User: How can a nanobody grip a surface where acidic side chains sit beside exposed hydrocarbon? The target is a DUF1667 domain-containing protein from a Clostridiaceae bacterium.

Target: MKKRIICTVCPQGCEITATFEGDKIVEFTGYGCPRGVEFARTEFTNPLRILSTSVKVEGGCYPLVSVRSDRGIPRSDLMDCMDIIRQVSVKVGTKRGSVVIEHILGSEANVITTADAK

Starting nanobody: QVQLQESGGGLVQAGGSLRLSCTASGRTRGIRISGWFRQAPGKEREFVATVDLYSGSTDYADSVKGRFTISRDNAKNTVYLQMNSLKPEDTAVYYCAASPIGSLRDEDKYNYWGQGTQVTVSS

Predicted starting complex, target first:
């Protein structure tokens, strides 16, 4: 079985083909560099996604402020991340770009504010 | 939804040792920091020790440093507090606590608490 994806690592946009035997990837073709192989393996097994949501604000005029992850989070982990974010709050006056949660789920991803908490 | 259960408290003579355990159940994957606080009669609850379950870093109150050791068994979702060279001043209710965010001595940052276990150190 073969699946295809467009590599987004660089502007070339290589079309990478992965060959599967059952659930196992046995071959990659069409890549222009080793980074393309790493990208394709991730996307076909456990794709990374930027998490974007809101966190509670204490003492402000608004109940929520927007947040996002500063790097991709495995799709399989997104619901667990949401459960953690629901338990956390920030104080009014927290500036845009502040780290709300370091290394969420023990990952390399941080959750940061994308607006000032008012 | 995390539930914390302490065990191992009791009565011990000064200079003795006890090991407290805190077992977490429920959605434990979201816990980042686990630690211990204590409250002596007539006093405010105070920080004792923490372990960051991701980095392995530990932190201790000055009053217990060198005598208490915090550790974790990931397979059992359990955190231990080994208390050696116990003093009458260590007499308190010891509380296990857990948080989804980074290392903190501030009890207000802990989302989950156990019911407490009594430690009594006699002279």
């Amino acid at each position: 079985m073969k699946k295809r994806i467009i590599c987004t690592v660089c502007p070339q946009g290589c079309e990478i083909t992965a060959t599967f035997e059952g659930d196992k990837i046995v071959e990659f073709t069409g890549y222009g560099c080793p980074r393309g192989v790493e990208f394709a393996r991730t996307e076909f097994t456990n794709p990374l996604r930027i998490l974007s949501t809101s966190v509670k604000v204490e003492g402000g005029c608004y109940p929520l402020v927007s947040v996002r992850s500063d790097r991709g989070i495995p799709r399989s982990d997104l619901m667990d991340c949401m459960d953690i974010i629901r338990q956390v709050s920030v104080k009014v006056g927290t500036k845009r770009g502040s780290v709300v949660i370091e290394h969420i789920l023990g990952s390399e991803a941080n959750v940061i504010t994308t607006a000032d908490a008012k | 939804q995390v539930q914390l259960q302490e065990s191992g408290g009791g009565l011990v003579q000064a200079g003795g040792s006890l090991r407290l355990s805190c077992t977490a159940s429920g959605r434990t994957r979201g816990i980042r920091i686990s630690g211990w606080f204590r409250q002596a009669p007539g006093k405010e609850r105070e920080f004792v020790a923490t372990v960051d379950l991701y980095s392995g870093s530990t932190d201790y109150a000055d009053s217990v440093k060198g005598r208490f050791t915090i550790s974790r068994d990931n397979a059992k979702n359990t955190v231990y507090l080994q208390m050696n060279s116990l003093k009458p001043e260590d007499t308190a209710v010891y509380y296990c606590a857990a948080s989804p965010i980074g290392s903190l001595r501030d009890e207000d940052k802990y989302n989950y608490w156990g019911q407490g276990t009594q430690v009594t150190v006699s002279s």

Model: It must cover greasy atoms without stranding charges away from water. A target helix presents Asp77, Asp80, Asp83, Ile84 and Gln87, beside a strand and loop bearing Glu102, His103 and Leu105. All structures and binding outcomes here are computed, not measured. Numbering runs sequentially along each chain, and each step alters the best design so far and is compared with it.

User: Determine whether predicted binding rises after p.Gly30Trp + p.Pro100Leu.

Model: Yes, it is predicted to rise sharply, and both substitutions are kept. In the binder's CDR1, Gly30 only grazes the target, whereas Trp30 lies against target Asp80, Asp83, Ile84 and Gln87 and hydrogen-bonds to Asp80. In CDR3, Leu100 retains proline's contact with target Ile84 and adds Gln87. Covering more helix probably helps, though neither substitution is isolated.

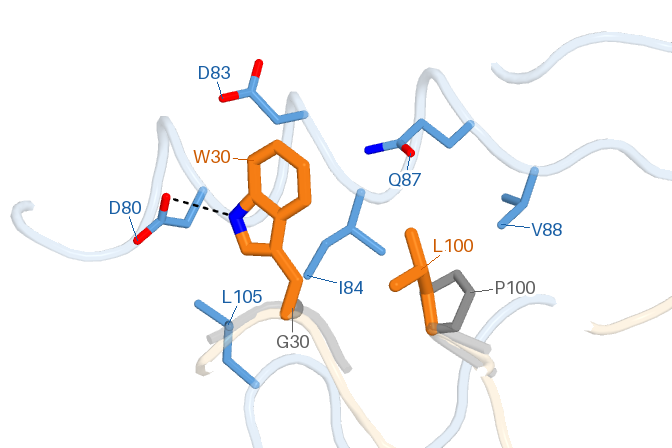
p.Gly30Trp + p.Pro100Leu, with old side chains gray, new ones orange, and target residues, including Asp80, Ile84 and Gln87, blue. Only one of the repeated predictions is pictured each time, with dashes for its possible hydrogen bonds; only those that persist from model to model count as bonds in the text.

User: What's the binding verdict on p.Trp30Ile + p.Arg32Gly?

Model: Unfavorable: much weaker predicted binding, with no reliable placement on the target. Isoleucine lacks tryptophan's hydrogen-bonding ring, and glycine removes the CDR1 arginine that bonds to the backbone of target Glu102. Either loss could be responsible.

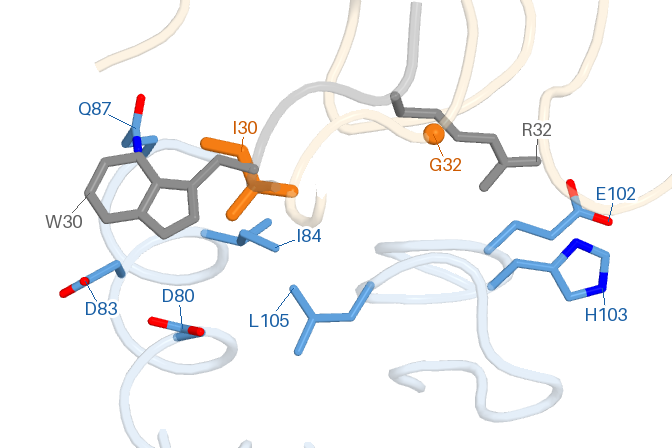
p.Trp30Ile + p.Arg32Gly near target Asp80, Ile84 and Glu102.

User: Can I order p.Leu100Met without worrying about losing binding?

Model: No, binding is expected to drop. Methionine still touches target Ile84 and Gln87, but binder Trp30 loses its hydrogen bond to target Asp80. Branched leucine may support the neighboring contacts better than a flexible chain.

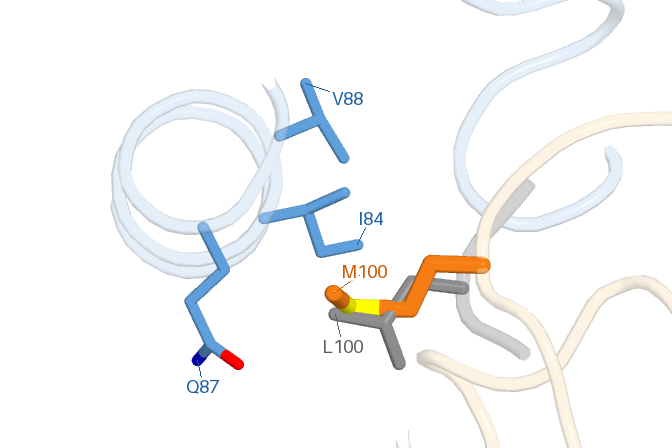
p.Leu100Met beside target Ile84, Gln87 and Val88.

User: Would p.Arg27Lys hurt the binder's grip?

Model: No, it is predicted to improve it, so Lys27 is carried forward. Either CDR1 residue forms a salt bridge with target Asp80. Binder Arg29 gains contact with target Leu105 while binder Trp30 leaves target Gln87, a trade that doesn't clearly explain the gain.

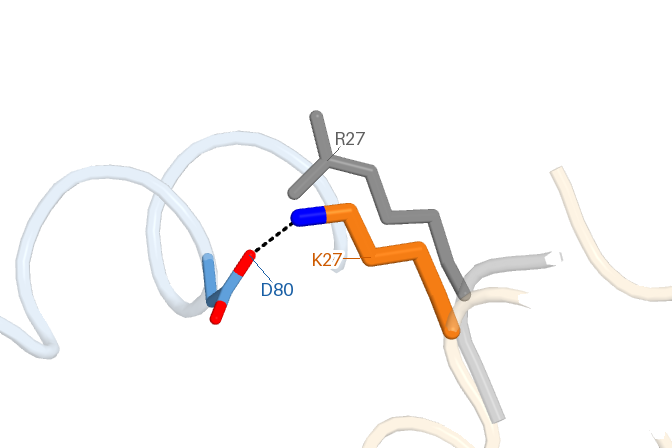
p.Arg27Lys beside target Asp80.

User: Determine whether predicted binding rises after p.Arg29Phe + p.Tyr112Leu.

Model: No, it falls steeply in the predictions, and no dependable complex emerges. Phenylalanine cannot replace the salt bridge from CDR1 Arg29 to target Asp77, nor leucine the hydrogen bond from CDR3 Tyr112 to target Gln87. Their separate costs are unknown.

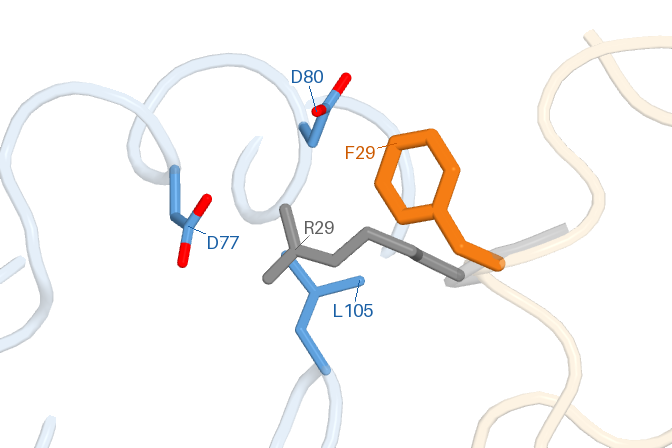
p.Arg29Phe near target Asp77, Asp80 and Leu105.

User: What's the verdict on p.Arg29Asn?

Model: Unfavorable: weaker modelled binding. Arginine pairs with target Asp77 and rests on Leu105, while short, neutral asparagine only brushes Asp80 and Leu105. Binder Trp30 also loses its hydrogen bond. Reach and charge probably both matter here.

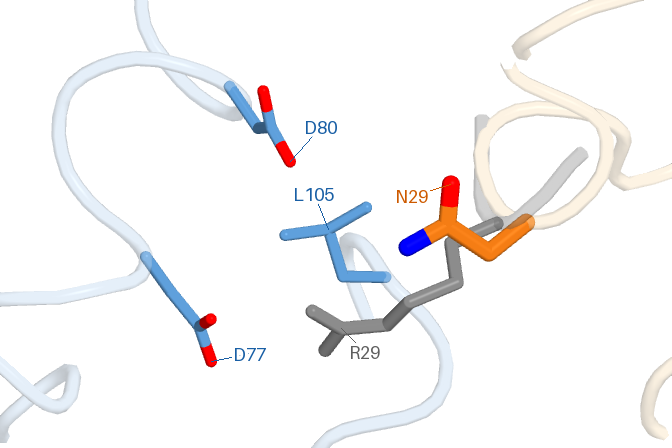
p.Arg29Asn near target Asp77, Asp80 and Leu105.

User: Can I order p.Arg29Lys + p.Leu100Tyr without losing binding?

Model: No, expect a large drop, with the binder's position left uncertain. Lysine keeps the charge but lacks arginine's forked tip for engaging target Asp77, and tyrosine may fit poorly against target Ile84. This step cannot separate those possibilities.

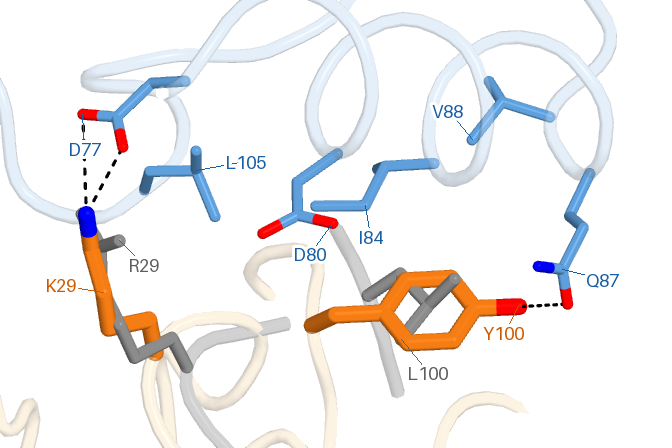
p.Arg29Lys + p.Leu100Tyr near target Asp77, Ile84 and Gln87.

User: Would p.Leu100Tyr + p.Lys109Asn hurt the grip?

Model: Yes, it would greatly weaken predicted binding. Tyrosine keeps leucine's contacts and adds a hydrogen bond to target Gln87, but binder Tyr54 loses one to target His103. CDR3 position 109 makes no lasting contact either way, which suggests, without proving, that the bulky ring is the problem.

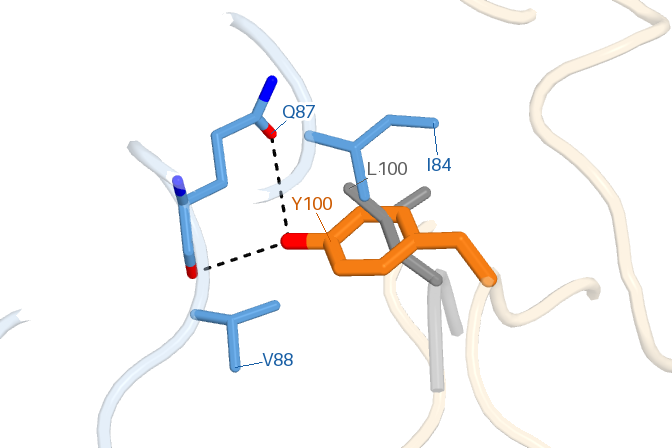
p.Leu100Tyr beside target Ile84, Gln87 and Val88.

User: Determine whether predicted binding rises after p.Trp30Ser.

Model: No, computed binding falls sharply, leaving no trustworthy arrangement. Serine is too small to span target Asp80, Asp83 and Ile84. This lone substitution points to tryptophan's broad ring as an anchor.

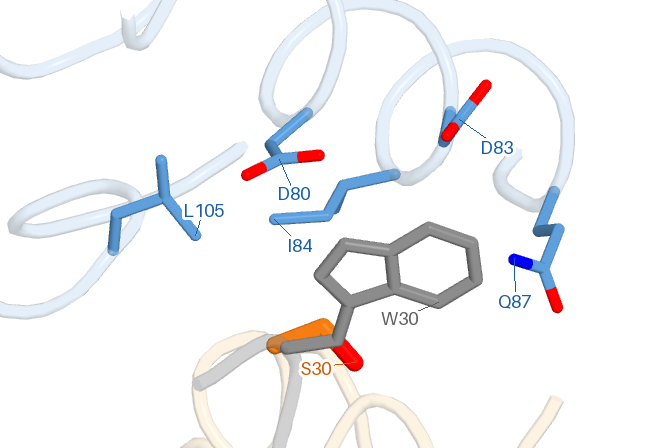
p.Trp30Ser facing target Asp80, Asp83 and Ile84.

User: What's the verdict on p.Tyr54Ser + p.Leu100Gly?

Model: Unfavorable: far weaker predicted binding and no convincing complex. The binder gives up both the CDR2 ring lying on target His103 and Gly106 and the leucine covering target Ile84. Lost packing at either patch could explain it.

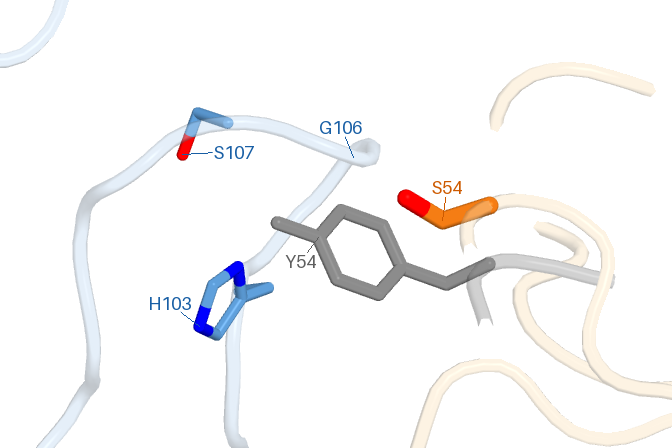
p.Tyr54Ser beside target His103, Gly106 and Ser107.

User: Can I order p.Trp30His + p.Ile101Met without sacrificing binding?

Model: No, modelled binding drops despite new salt bridges elsewhere. Histidine preserves the hydrogen bond to target Asp80, but its smaller ring misses Asp83. Binder residue 101, in CDR3, stays on target Val88 and trades target Ile101 for Val100. Either change may contribute.

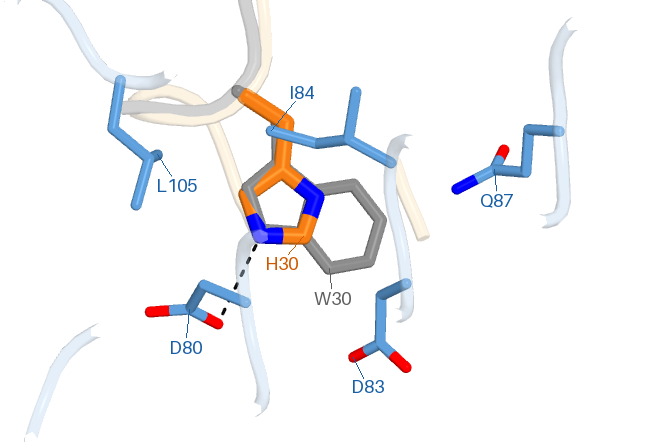
p.Trp30His facing target Asp80, Asp83 and Ile84.

User: Would p.Arg32Tyr hurt the grip?

Model: Yes, it is predicted to weaken it severely. Tyrosine touches target Glu102 and His103 and hydrogen-bonds to the glutamate, but cannot reproduce the salt bridge arginine now makes with it. Binder Tyr54 also loses its hydrogen bond. Charge pairing appears more valuable here than added packing.

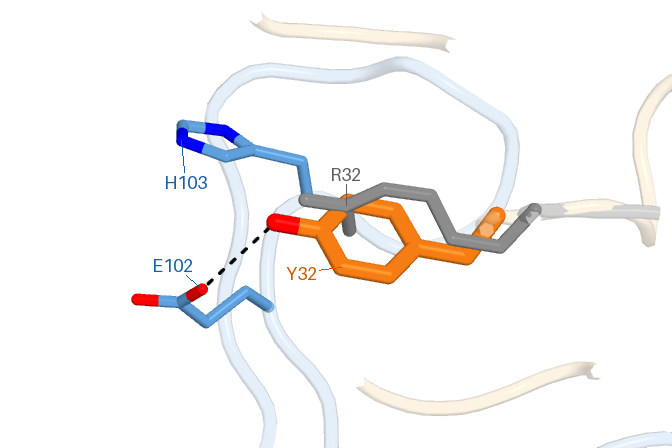
p.Arg32Tyr beside target Glu102 and His103.

User: Determine whether predicted binding rises after p.Arg29Gly + p.Asn111Phe.

Model: No, it is computed to fall a long way, with the docking unresolved. Glycine removes the side chain reaching target Asp77 and Leu105, while phenylalanine adds bulk where CDR3 Asn111 only skims target Gln87. Losing arginine plausibly contributes, given the earlier p.Arg29Asn result.

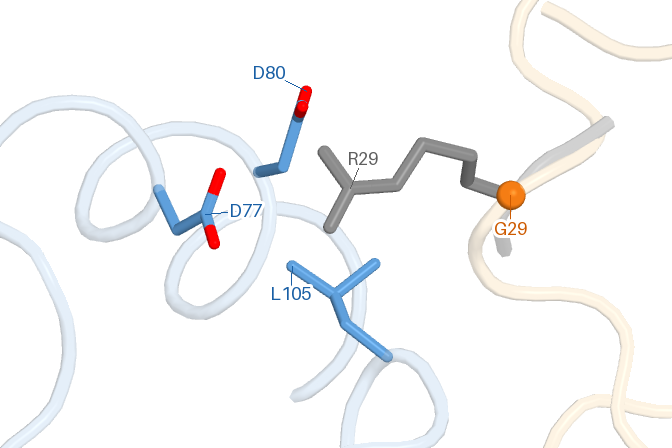
p.Arg29Gly, overlaid on the earlier design's pose, near target Asp77, Asp80 and Leu105.

User: What's the verdict on p.Trp30Glu + p.Tyr112His?

Model: Unfavorable: much weaker expected binding. Histidine maintains tyrosine's hydrogen bond to target Gln87, but glutamate replaces the ring with a negative charge beside target Asp80 and Asp83. Repulsion is a likely cause, though it isn't isolated.

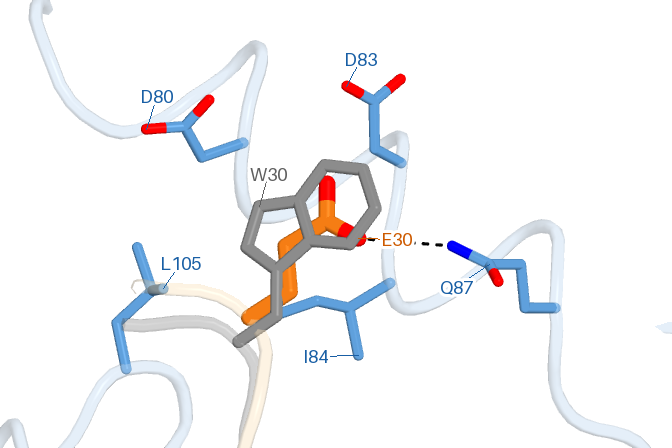
p.Trp30Glu facing target Asp80, Asp83 and Ile84.

User: Can I order p.Leu100Asn without worrying about binding?

Model: No, a large drop is predicted. Asparagine still touches target Ile84 but exchanges packing against Gln87 for a hydrogen bond, and binder Arg29 leaves target Leu105. That bond probably cannot repay the cost of stripping water from an amide.

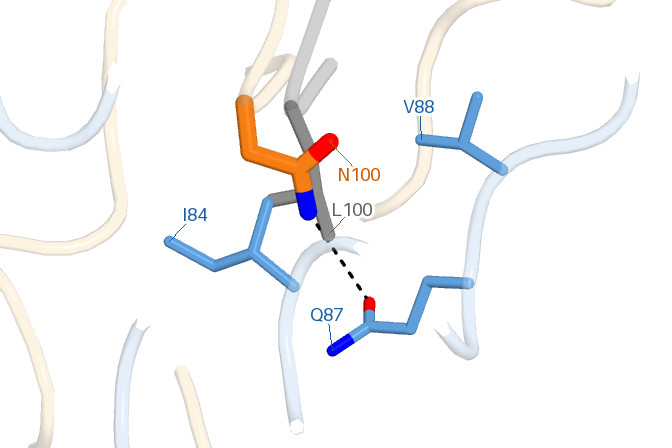
p.Leu100Asn beside target Ile84, Gln87 and Val88.

User: Would p.Trp30Ile + p.Ile101Val hurt the grip?

Model: Yes, the modelled grip weakens greatly. Binder Ile30 touches target Asp80 and Ile84 but loses the hydrogen bond and the Asp83 contact. Binder Val101 retains target Ile101 but not Val88. Salt bridges gained elsewhere apparently cannot compensate.

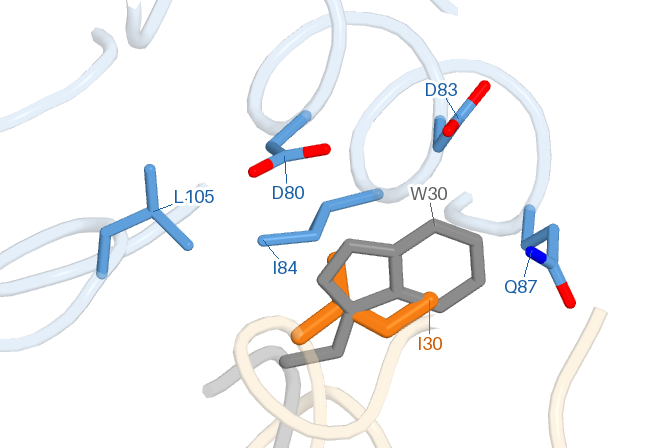
p.Trp30Ile facing target Asp80, Asp83 and Ile84.

User: Determine whether predicted binding rises after p.Ser55Tyr + p.Ser99Gly.

Model: Yes, it is predicted to rise, and both substitutions join the best design so far. Neither serine holds a lasting target contact. In CDR2, Tyr55 now rests on target Glu102 and hydrogen-bonds to it and His103, plausibly extending the interface. CDR3 Gly99 has no stable contact either, but could help by changing the loop's shape.

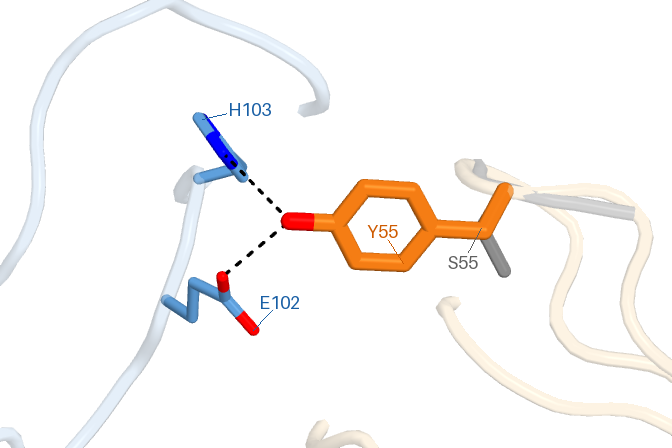
p.Ser55Tyr beside target Glu102 and His103.

User: What's the verdict on p.Lys27Arg + p.Trp30Ile?

Model: Unfavorable: far weaker computed binding. Arginine bridges to target Asp83 as well as Asp80, but isoleucine again forfeits tryptophan's hydrogen bond and Asp83 packing. Binder Arg32 loses its salt bridge, and binder Tyr54 leaves target His103. Both substitutions may contribute.

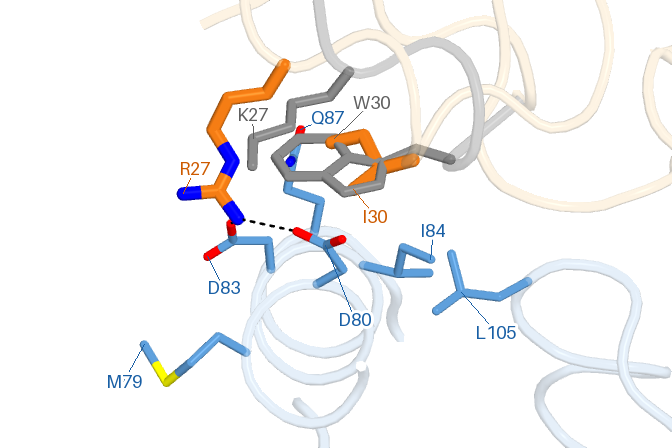
p.Lys27Arg + p.Trp30Ile near target Asp80, Asp83 and Ile84.

User: Which design comes out best overall?

Model: The one carrying p.Arg27Lys + p.Gly30Trp + p.Ser55Tyr + p.Ser99Gly + p.Pro100Leu. It is predicted to bind far better than the start, with a confidently modelled interface.

Final nanobody: QVQLQESGGGLVQAGGSLRLSCTASGKTRWIRISGWFRQAPGKEREFVATVDLYYGSTDYADSVKGRFTISRDNAKNTVYLQMNSLKPEDTAVYYCAAGLIGSLRDEDKYNYWGQGTQVTVSS

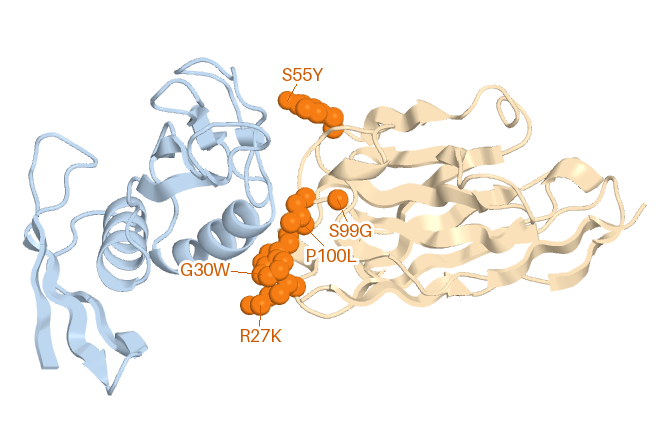
The whole final complex, with the target pale blue, the binder pale orange and side chains that differ from the start as orange spheres.

User: What does this target want from a binder?

Model: Against the target helix, the predictions favor a broad ring that donates a hydrogen bond, binder Trp30, and a branched hydrocarbon, binder Leu100. Around them they favor positive charges, with binder Lys27, Arg29 and Arg32 meeting target Asp80, Asp77 and Glu102 respectively. Binder Tyr54 and Tyr55 supply rings and hydrogen bonds around target His103, and binder Tyr112 bonds to target Gln87, although none of these tyrosines is tested alone.

The predictions argue against a small, aliphatic or acidic side chain at binder position 30, a polar, bulky or more flexible one at 100, and giving up arginine at 29 or 32. They favor keeping that central packing intact over trading it for extra hydrogen bonds or salt bridges.